Interviewer: What surface of the target does this nanobody cover?

Designer: A mostly helical face of a GIY-YIG nuclease family protein from Oscillospiraceae. It takes in a lysine-rich helix near the N-terminus, another helical stretch mixing polar and hydrophobic side chains, and the loop that follows. Every structure and outcome here is computed, by comparing predicted interfaces, rather than measured.

Interviewer: We number sequentially along each chain, without an antibody scheme.

The target is: MDVKTRKKEILKEYKERAITGGAYVITNKVTGKMLLMCETDLKGSQNRFNFMSMTGSCFNSKLQKDWNEFGARSFTFTILEELEMKETQNIVEFKEDLKILEELWREKLGEDKLY

The starting binder is: QVQLVESGGGLVQAGGSLRLSCAASGFTLSDYNIAWFRRAPGKEREFVAAIVPRGGETFYTDSVKGRFTISRDHAKNTVSLQMNSLRPEDTAVYYCVAHEANASLNEDPMEVYWGQGTRVTVSA

Structure prediction before any mutation:
Amino acid sequence: MDVKTRKKEILKEYKERAITGGAYVITNKVTGKMLLMCETDLKGSQNRFNFMSMTGSCFNSKLQKDWNEFGARSFTFTILEELEMKETQNIVEFKEDLKILEELWREKLGEDKLY
Amino acid sequence: QVQLVESGGGLVQAGGSLRLSCAASGFTLSDYNIAWFRRAPGKEREFVAAIVPRGGETFYTDSVKGRFTISRDHAKNTVSLQMNSLRPEDTAVYYCVAHEANASLNEDPMEVYWGQGTRVTVSA
């Protein structure tokens, strides 16, 4: 499969993606510190991270100092847990579930390891 | 062939406004992450604003928040940067950048396309 065909498949997958929320971390590989985030669209979150990485630009104020010091290549993106919105939920209720998920992961990871 | 062309630069007095445009040929901009960067004389290129596909989430460097607005025009296949309340420190060459949207964790080669730049000069 050539590169042009592969790029077209990646774009199609992104455009047709199922919307799955959840928890992820952006990890500073040099220090081990992690930014914990819970968002409604993990593939959108991954795309945003990829864009930050490719441009060398940080869109997150908590990371900005270390991003400038260690560089974009020192950071990685890892999904911790997926959470699907139920058919019976509205977006507000789903965001409430994500907030609870964040609290649970914050406890598991430990505040001293987080941005 | 992907090509990006910026326009709308010029000379403006402090407090004035300009609208930059980034037009694409050979591809559909709405499928791309789009950013504006700027480079002041003797300085490094810096991030200004970005817009991502689907949902149109936008991001701004702190110094331009509330003054600059990035937006898409799907029908014209363009992205614009509306710059209001301009200051002398906004003087720079402004570049449009396009990067294909990608949610893959395993990196495939993705290209970054740059425009030629458009000059903005803000006089005191």
């Amino acid at each position: 499969m050539d590169v042009k065909t592969r790029k077209k498949e990646i774009l199609k997958e992104y455009k047709e993606r199922a919307i799955t929320g959840g928890a992820y971390v952006i990890t500073n590989k040099v220090t081990g510190k992690m930014l914990l985030m819970c968002e409604t669209d993990l593939k959108g979150s991954q795309n945003r991270f990829n864009f930050m990485s490719m441009t060398g630009s940080c869109f997150n104020s908590k990371l900005q100092k270390d991003w400038n010091e260690f560089g974009a290549r020192s950071f990685t993106f890892t999904i911790l847990e997926e959470l699907e919105m139920k058919e019976t939920q509205n977006i507000v209720e789903f965001k409430e579930d994500l907030k609870i998920l964040e609290e649970l992961w914050r406890e598991k990871l430990g505040e001293d390891k987080l941005y | 062939q992907v090509q990006l062309v910026e326009s709308g630069g010029g000379l403006v007095q402090a407090g004035g406004s300009l609208r930059l445009s980034c037009a694409a040929s050979g591809f559909t901009l709405s499928d791309y992450n789009i950013a504006w960067f700027r480079r002041a004389p003797g300085k490094e290129r810096e991030f200004v604003a970005a817009i991502v596909p689907r949902g149109g989430e936008t991001f701004y460097t702190d110094s331009v928040k509330g003054r600059f607005t990035i937006s898409r025009d799907h029908a014209k296949n363009t992205v614009s940067l509306q710059m209001n309340s301009l200051r002398p420190e906004d003087t720079a060459v402004y570049y449009c950048v396009a990067h294909e949207a990608n949610a893959s964790l395993n990196e495939d080669p993705m290209e970054v396309y740059w425009g030629q730049g458009t000059r903005v000069t803000v006089s005191a």

In the binder's CDR1, Asn33 hydrogen-bonds to target Asn47 and rests against target Phe51. Does N33Q raise, lower or preserve binding?

Designer: It lowers predicted binding, so Asn33 stays. The mutant has no reliable placement from which to read contacts. Glutamine keeps the amide, but its extra carbon may push that group out of position.

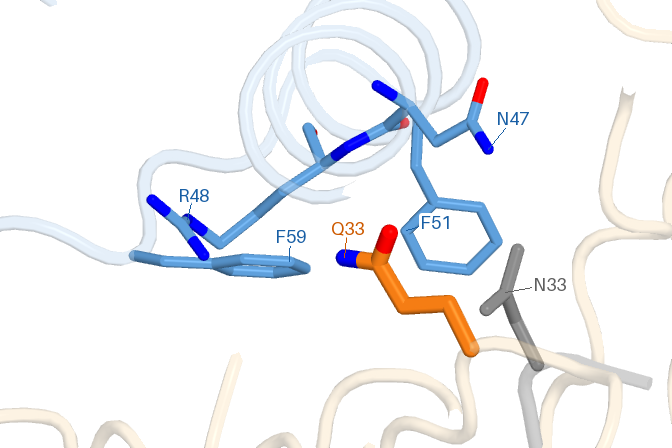
N33Q, with the old side chain in gray, the new one in orange, and target Asn47, Arg48, Phe51 and Phe59 in blue. Each close-up shows one of several predicted models, with close polar atoms joined by dashes; the text counts only contacts that most of the models share.

Interviewer: Binder Ile34 only grazes target Phe51. Does I34V raise binding?

Designer: It doesn't; predicted binding is flat, and we keep isoleucine. Valine grazes the same ring, so the missing methyl group probably matters little.

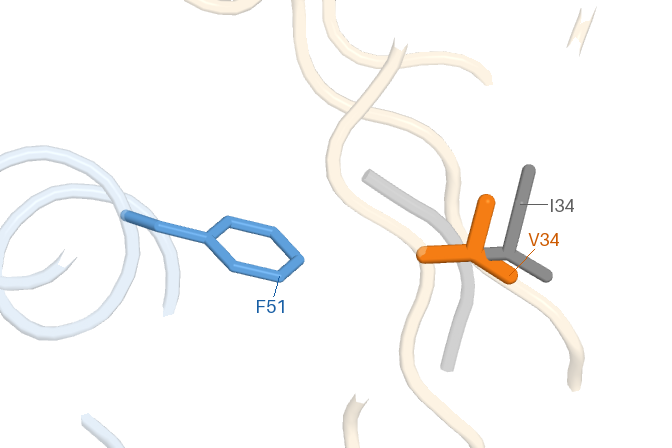
I34V beside target Phe51.

Interviewer: In CDR3, binder Glu111 hardly reaches target Lys7. What does E111Y do to binding?

Designer: Nothing notable in the prediction, so it isn't adopted. The new tyrosine lies against Lys7, and binder Tyr113 gains a hydrogen bond to that lysine. Packing lost at target Leu11 and Lys43 may offset those gains.

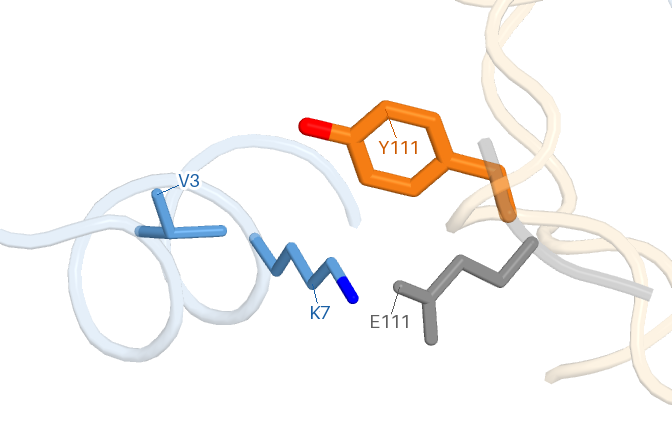
E111Y with target Val3 and Lys7.

Interviewer: Binder Ser104 makes a backbone hydrogen bond to target Asn50. Would you expect S104D to destabilise the complex?

Designer: No, predicted stability stays about the same, and serine remains. That bond disappears and the aspartate sits near the like-charged target Glu13, so the contacts don't readily explain the tolerance.

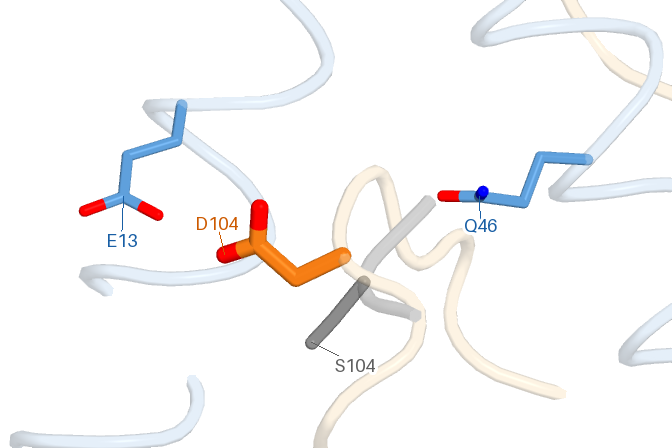
S104D with target Glu13 and Gln46.

Interviewer: Binder Asp108 forms a salt bridge with target Arg6 and touches target Ile10. Would D108Q outcompete the current lead?

Designer: Plausibly not; they look evenly matched as modelled, so the starting design stands. Glutamine makes no lasting target contact, which suggests this salt bridge contributes little.

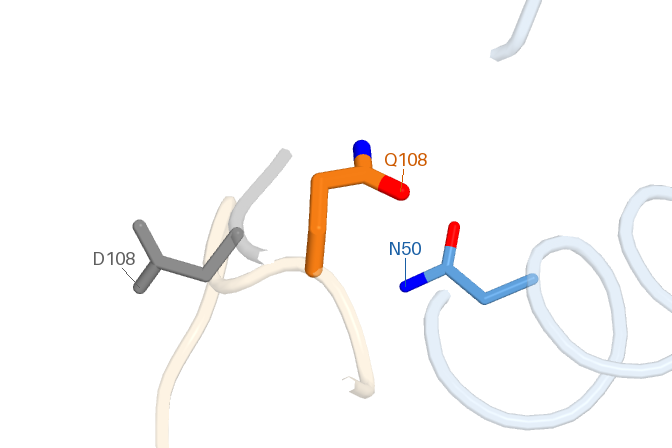
D108Q near target Asn50, with the old binder laid onto the new pose.

Interviewer: Binder His99, in CDR3, lies against target Phe51 and Met54. Does H99M raise, lower or preserve binding?

Designer: It raises predicted binding greatly, and this mutant becomes the current lead. Methionine keeps both contacts and adds target Asn50, which binder Met110 now touches too. A flexible, nonpolar chain probably fits this hydrophobic patch better than a polar ring.

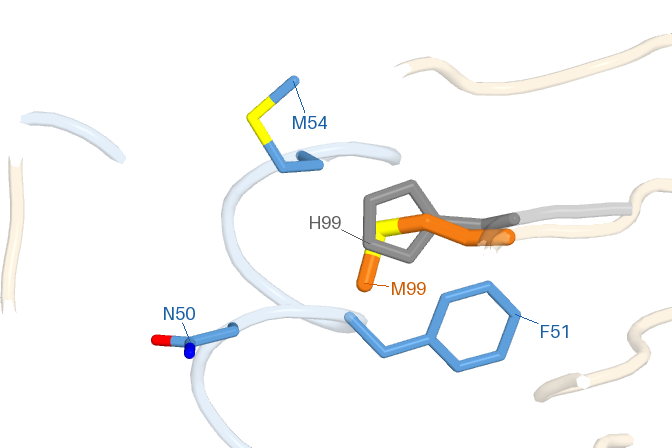
H99M with target Asn50, Phe51 and Met54.

Interviewer: With Met99 in place, binder Asn33 still meets target Asn47 and Phe51. Does N33F raise binding?

Designer: It doesn't; predicted binding drops sharply, and the mutation is discarded. No dependable bound arrangement emerges. Phenylalanine's ring cannot supply the hydrogen bond and may be too bulky.

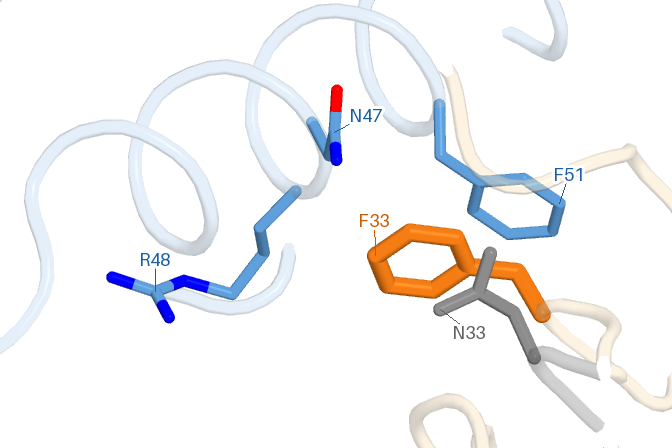
N33F with target Asn47, Arg48 and Phe51.

Interviewer: What does N33S do, putting a smaller polar group where the binder's amide bonds to target Asn47?

Designer: It weakens predicted binding severely, so it is dropped. The mutant's placement is uncertain, but serine may be too short to reach that partner.

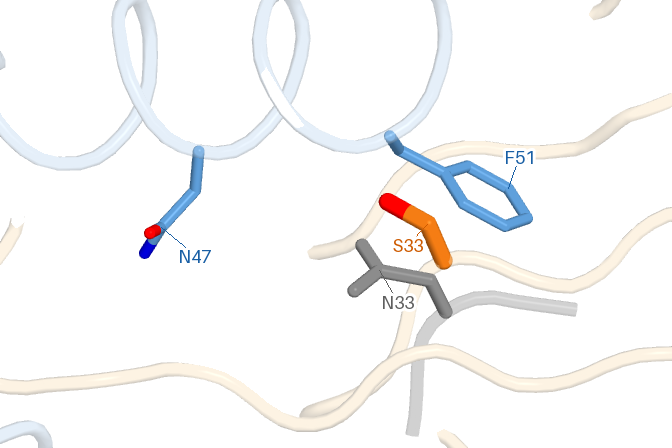
N33S with target Asn47 and Phe51.

Interviewer: N33D keeps the shape of the side chain facing target Asn47 and Phe51. Would you expect it to destabilise the complex?

Designer: Yes, the predicted loss is large, again without a trustworthy pose. Aspartate adds a charge and lacks the amide's hydrogen-bond donor. Together, these substitutions suggest the site needs both asparagine's length and its neutral amide, so Asn33 stays.

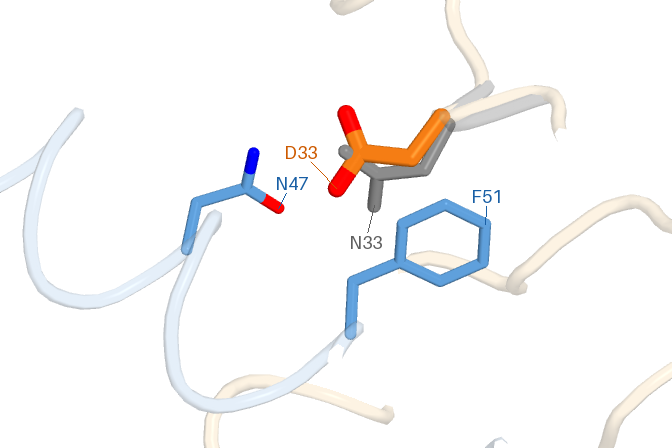
N33D laid onto the earlier design's pose, with target Asn47 and Phe51.

Interviewer: Binder Val112, in CDR3, sits against target Met54 and Thr55. Would V112L outcompete the current lead?

Designer: Yes, it is predicted to, and it is carried forward alongside H99M. Leucine touches the same residues, so the contacts alone don't explain the gain. Its longer side chain may fill the space more snugly.

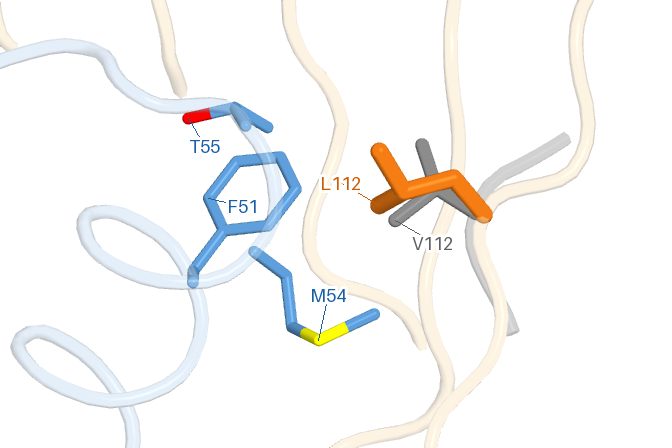
V112L with target Phe51, Met54 and Thr55.

Interviewer: In CDR1, binder Asp31 touches target Leu11 and Lys15, forming a salt bridge with the lysine. Does D31S raise, lower or preserve binding?

Designer: It lowers computed binding, so we keep aspartate. Serine has no consistent partner, and CDR3 loses contacts with target Val3 and Arg6. The charge pair probably helps anchor the binder on this basic helix.

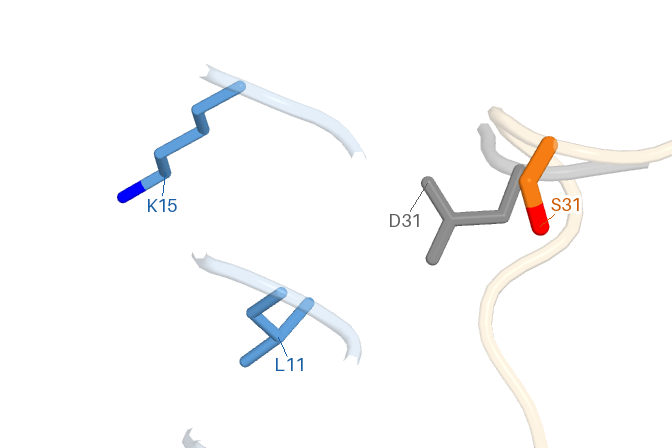
D31S with target Leu11 and Lys15.

Interviewer: Binder Pro109, in CDR3, contacts target Val3, Arg6, Lys7 and Ile10. Does P109W raise binding?

Designer: It does in the prediction, and it joins the current lead. Tryptophan keeps only Lys7 and Ile10, but its broad ring may cover their nonpolar parts better. Binder Tyr32 also gains contact with target Leu11, while binder Asp108 loses its salt bridge, which again looks dispensable.

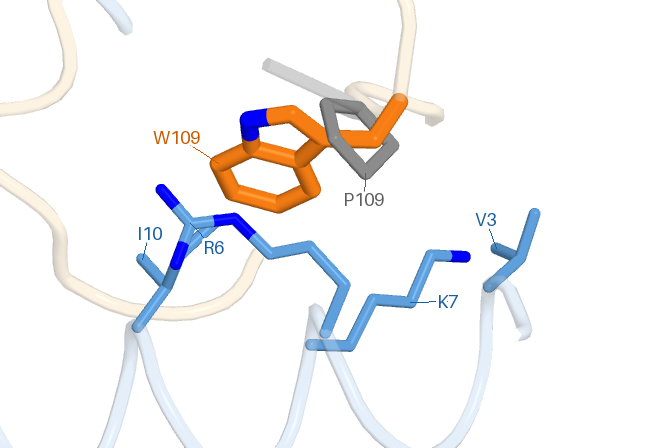
P109W with target Val3, Arg6, Lys7 and Ile10.

Interviewer: In the current lead, binder Glu111 has a salt bridge with target Lys7. What does E111W do to binding?

Designer: It weakens modelled binding, so glutamate stays. Tryptophan merely brushes target Lys7 and Met54, and binder Asn102 loses its hydrogen bond to target Asn50. Tyrosine may have been tolerated earlier because it packed against the lysine and had no salt bridge to replace.

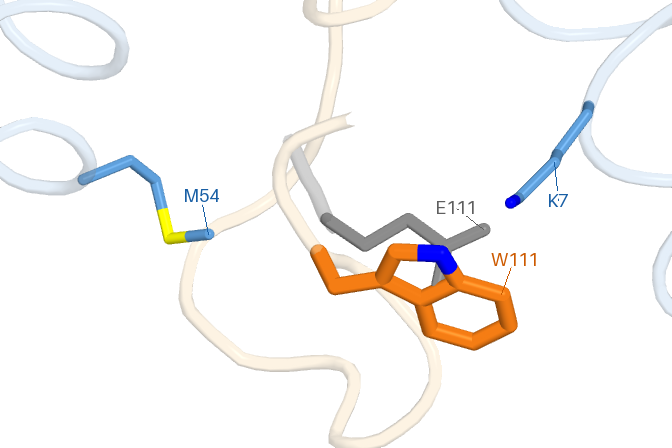
E111W with target Lys7 and Met54.

Interviewer: Binder Leu105, in CDR3, now only skims target Gln46. Would you expect L105T to destabilise the complex?

Designer: Yes, the complex is predicted to be much less stable, and leucine is retained. Threonine does press against Gln46, but the binder shifts, losing hydrogen bonds to target Asn47 and Asn50 and a contact with target Leu11. Leucine may support the loop's shape in a way that polar, beta-branched threonine cannot.

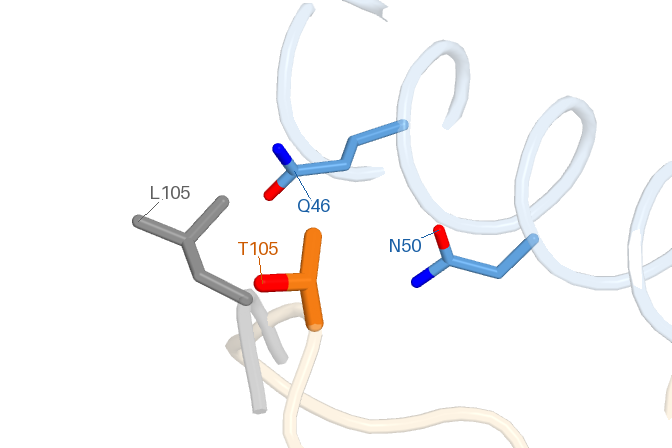
L105T with target Gln46 and Asn50.

Interviewer: Binder Asn102, also in CDR3, touches target Ile10 and hydrogen-bonds to target Asn50 and, through the backbone, target Asn47. Would N102P outcompete the current lead?

Designer: No, it is expected to lose by a wide margin and is set aside. Proline touches target Ile10 and Tyr14 but makes neither hydrogen bond, and binder Ala103 comes away from target Lys43 and Gln46. Proline's rigid ring and lack of a donor are likely reasons.

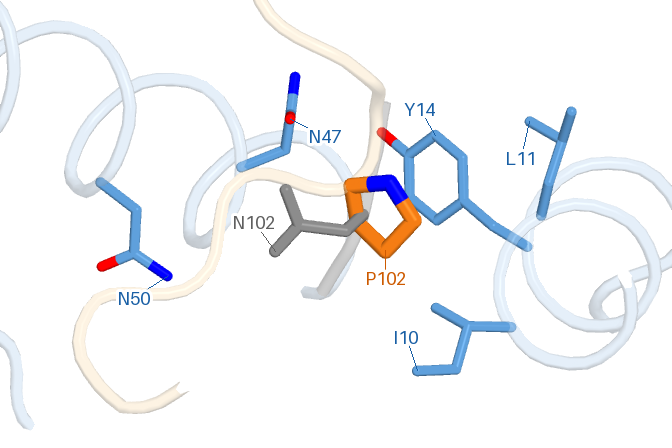
N102P with target Ile10, Leu11, Tyr14, Asn47 and Asn50.

Interviewer: Binder Tyr32, in CDR1, leans on target Leu11. Does Y32I raise, lower or preserve binding?

Designer: It lowers predicted binding steeply, so tyrosine stays. Isoleucine has no stable hold on the target, and the bond from binder Asn102 to target Asn50 disappears. The aromatic ring may both reach the helix and brace CDR3.

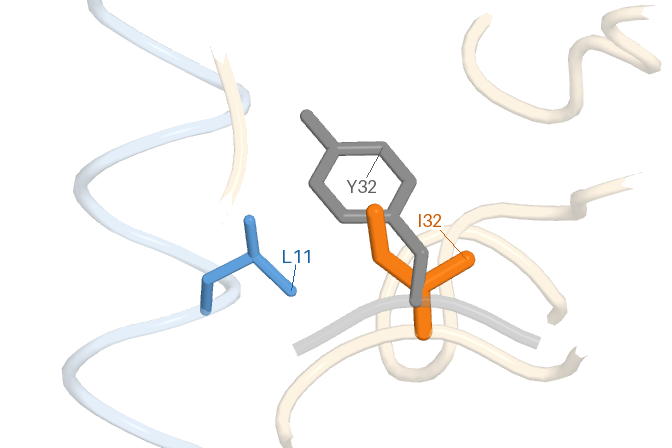
Y32I beside target Leu11.

Interviewer: Which design comes out best overall?

Designer: The one carrying H99M, V112L and P109W. It is predicted to bind far better than the start, and its interface is modelled with confidence.

Its sequence is: QVQLVESGGGLVQAGGSLRLSCAASGFTLSDYNIAWFRRAPGKEREFVAAIVPRGGETFYTDSVKGRFTISRDHAKNTVSLQMNSLRPEDTAVYYCVAMEANASLNEDWMELYWGQGTRVTVSA

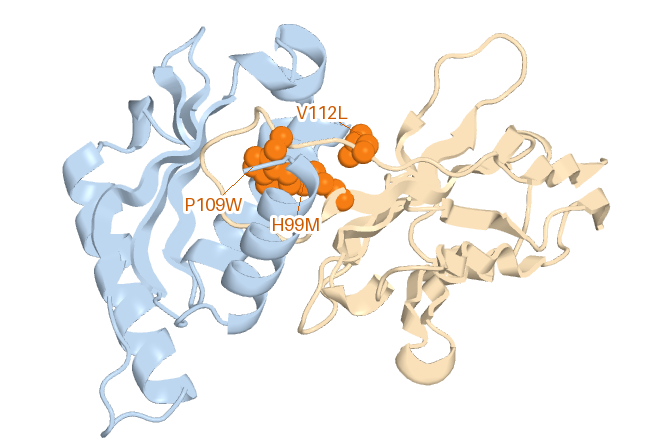
The whole final complex, with the target in pale blue, the binder in pale orange, and binder Met99, Trp109 and Leu112 as orange spheres.

Interviewer: So what does this target want from a binder?

Designer: The predictions favor hydrophobic CDR3 side chains on the helices: Met99 on target Phe51 and Met54, Leu112 on target Met54 and Thr55, and Trp109 on target Lys7 and Ile10. They also favor a precise polar centre, with binder Asn33 and Asn102 bonding to target Asn47 and Asn50. Around it, they prefer the binder's acidic Asp31 and Glu111 opposite target Lys15 and Lys7, and its aromatic Tyr32 against target Leu11.

Binder positions 34, 104 and 108 tolerate the mutations tried, without predicted gain. The things to avoid are changing the size or charge of binder Asn33, putting proline at 102, removing the ring at 32 and giving up those lysine salt bridges. The predictions also favor leucine over threonine at 105, however slight its direct contact looks.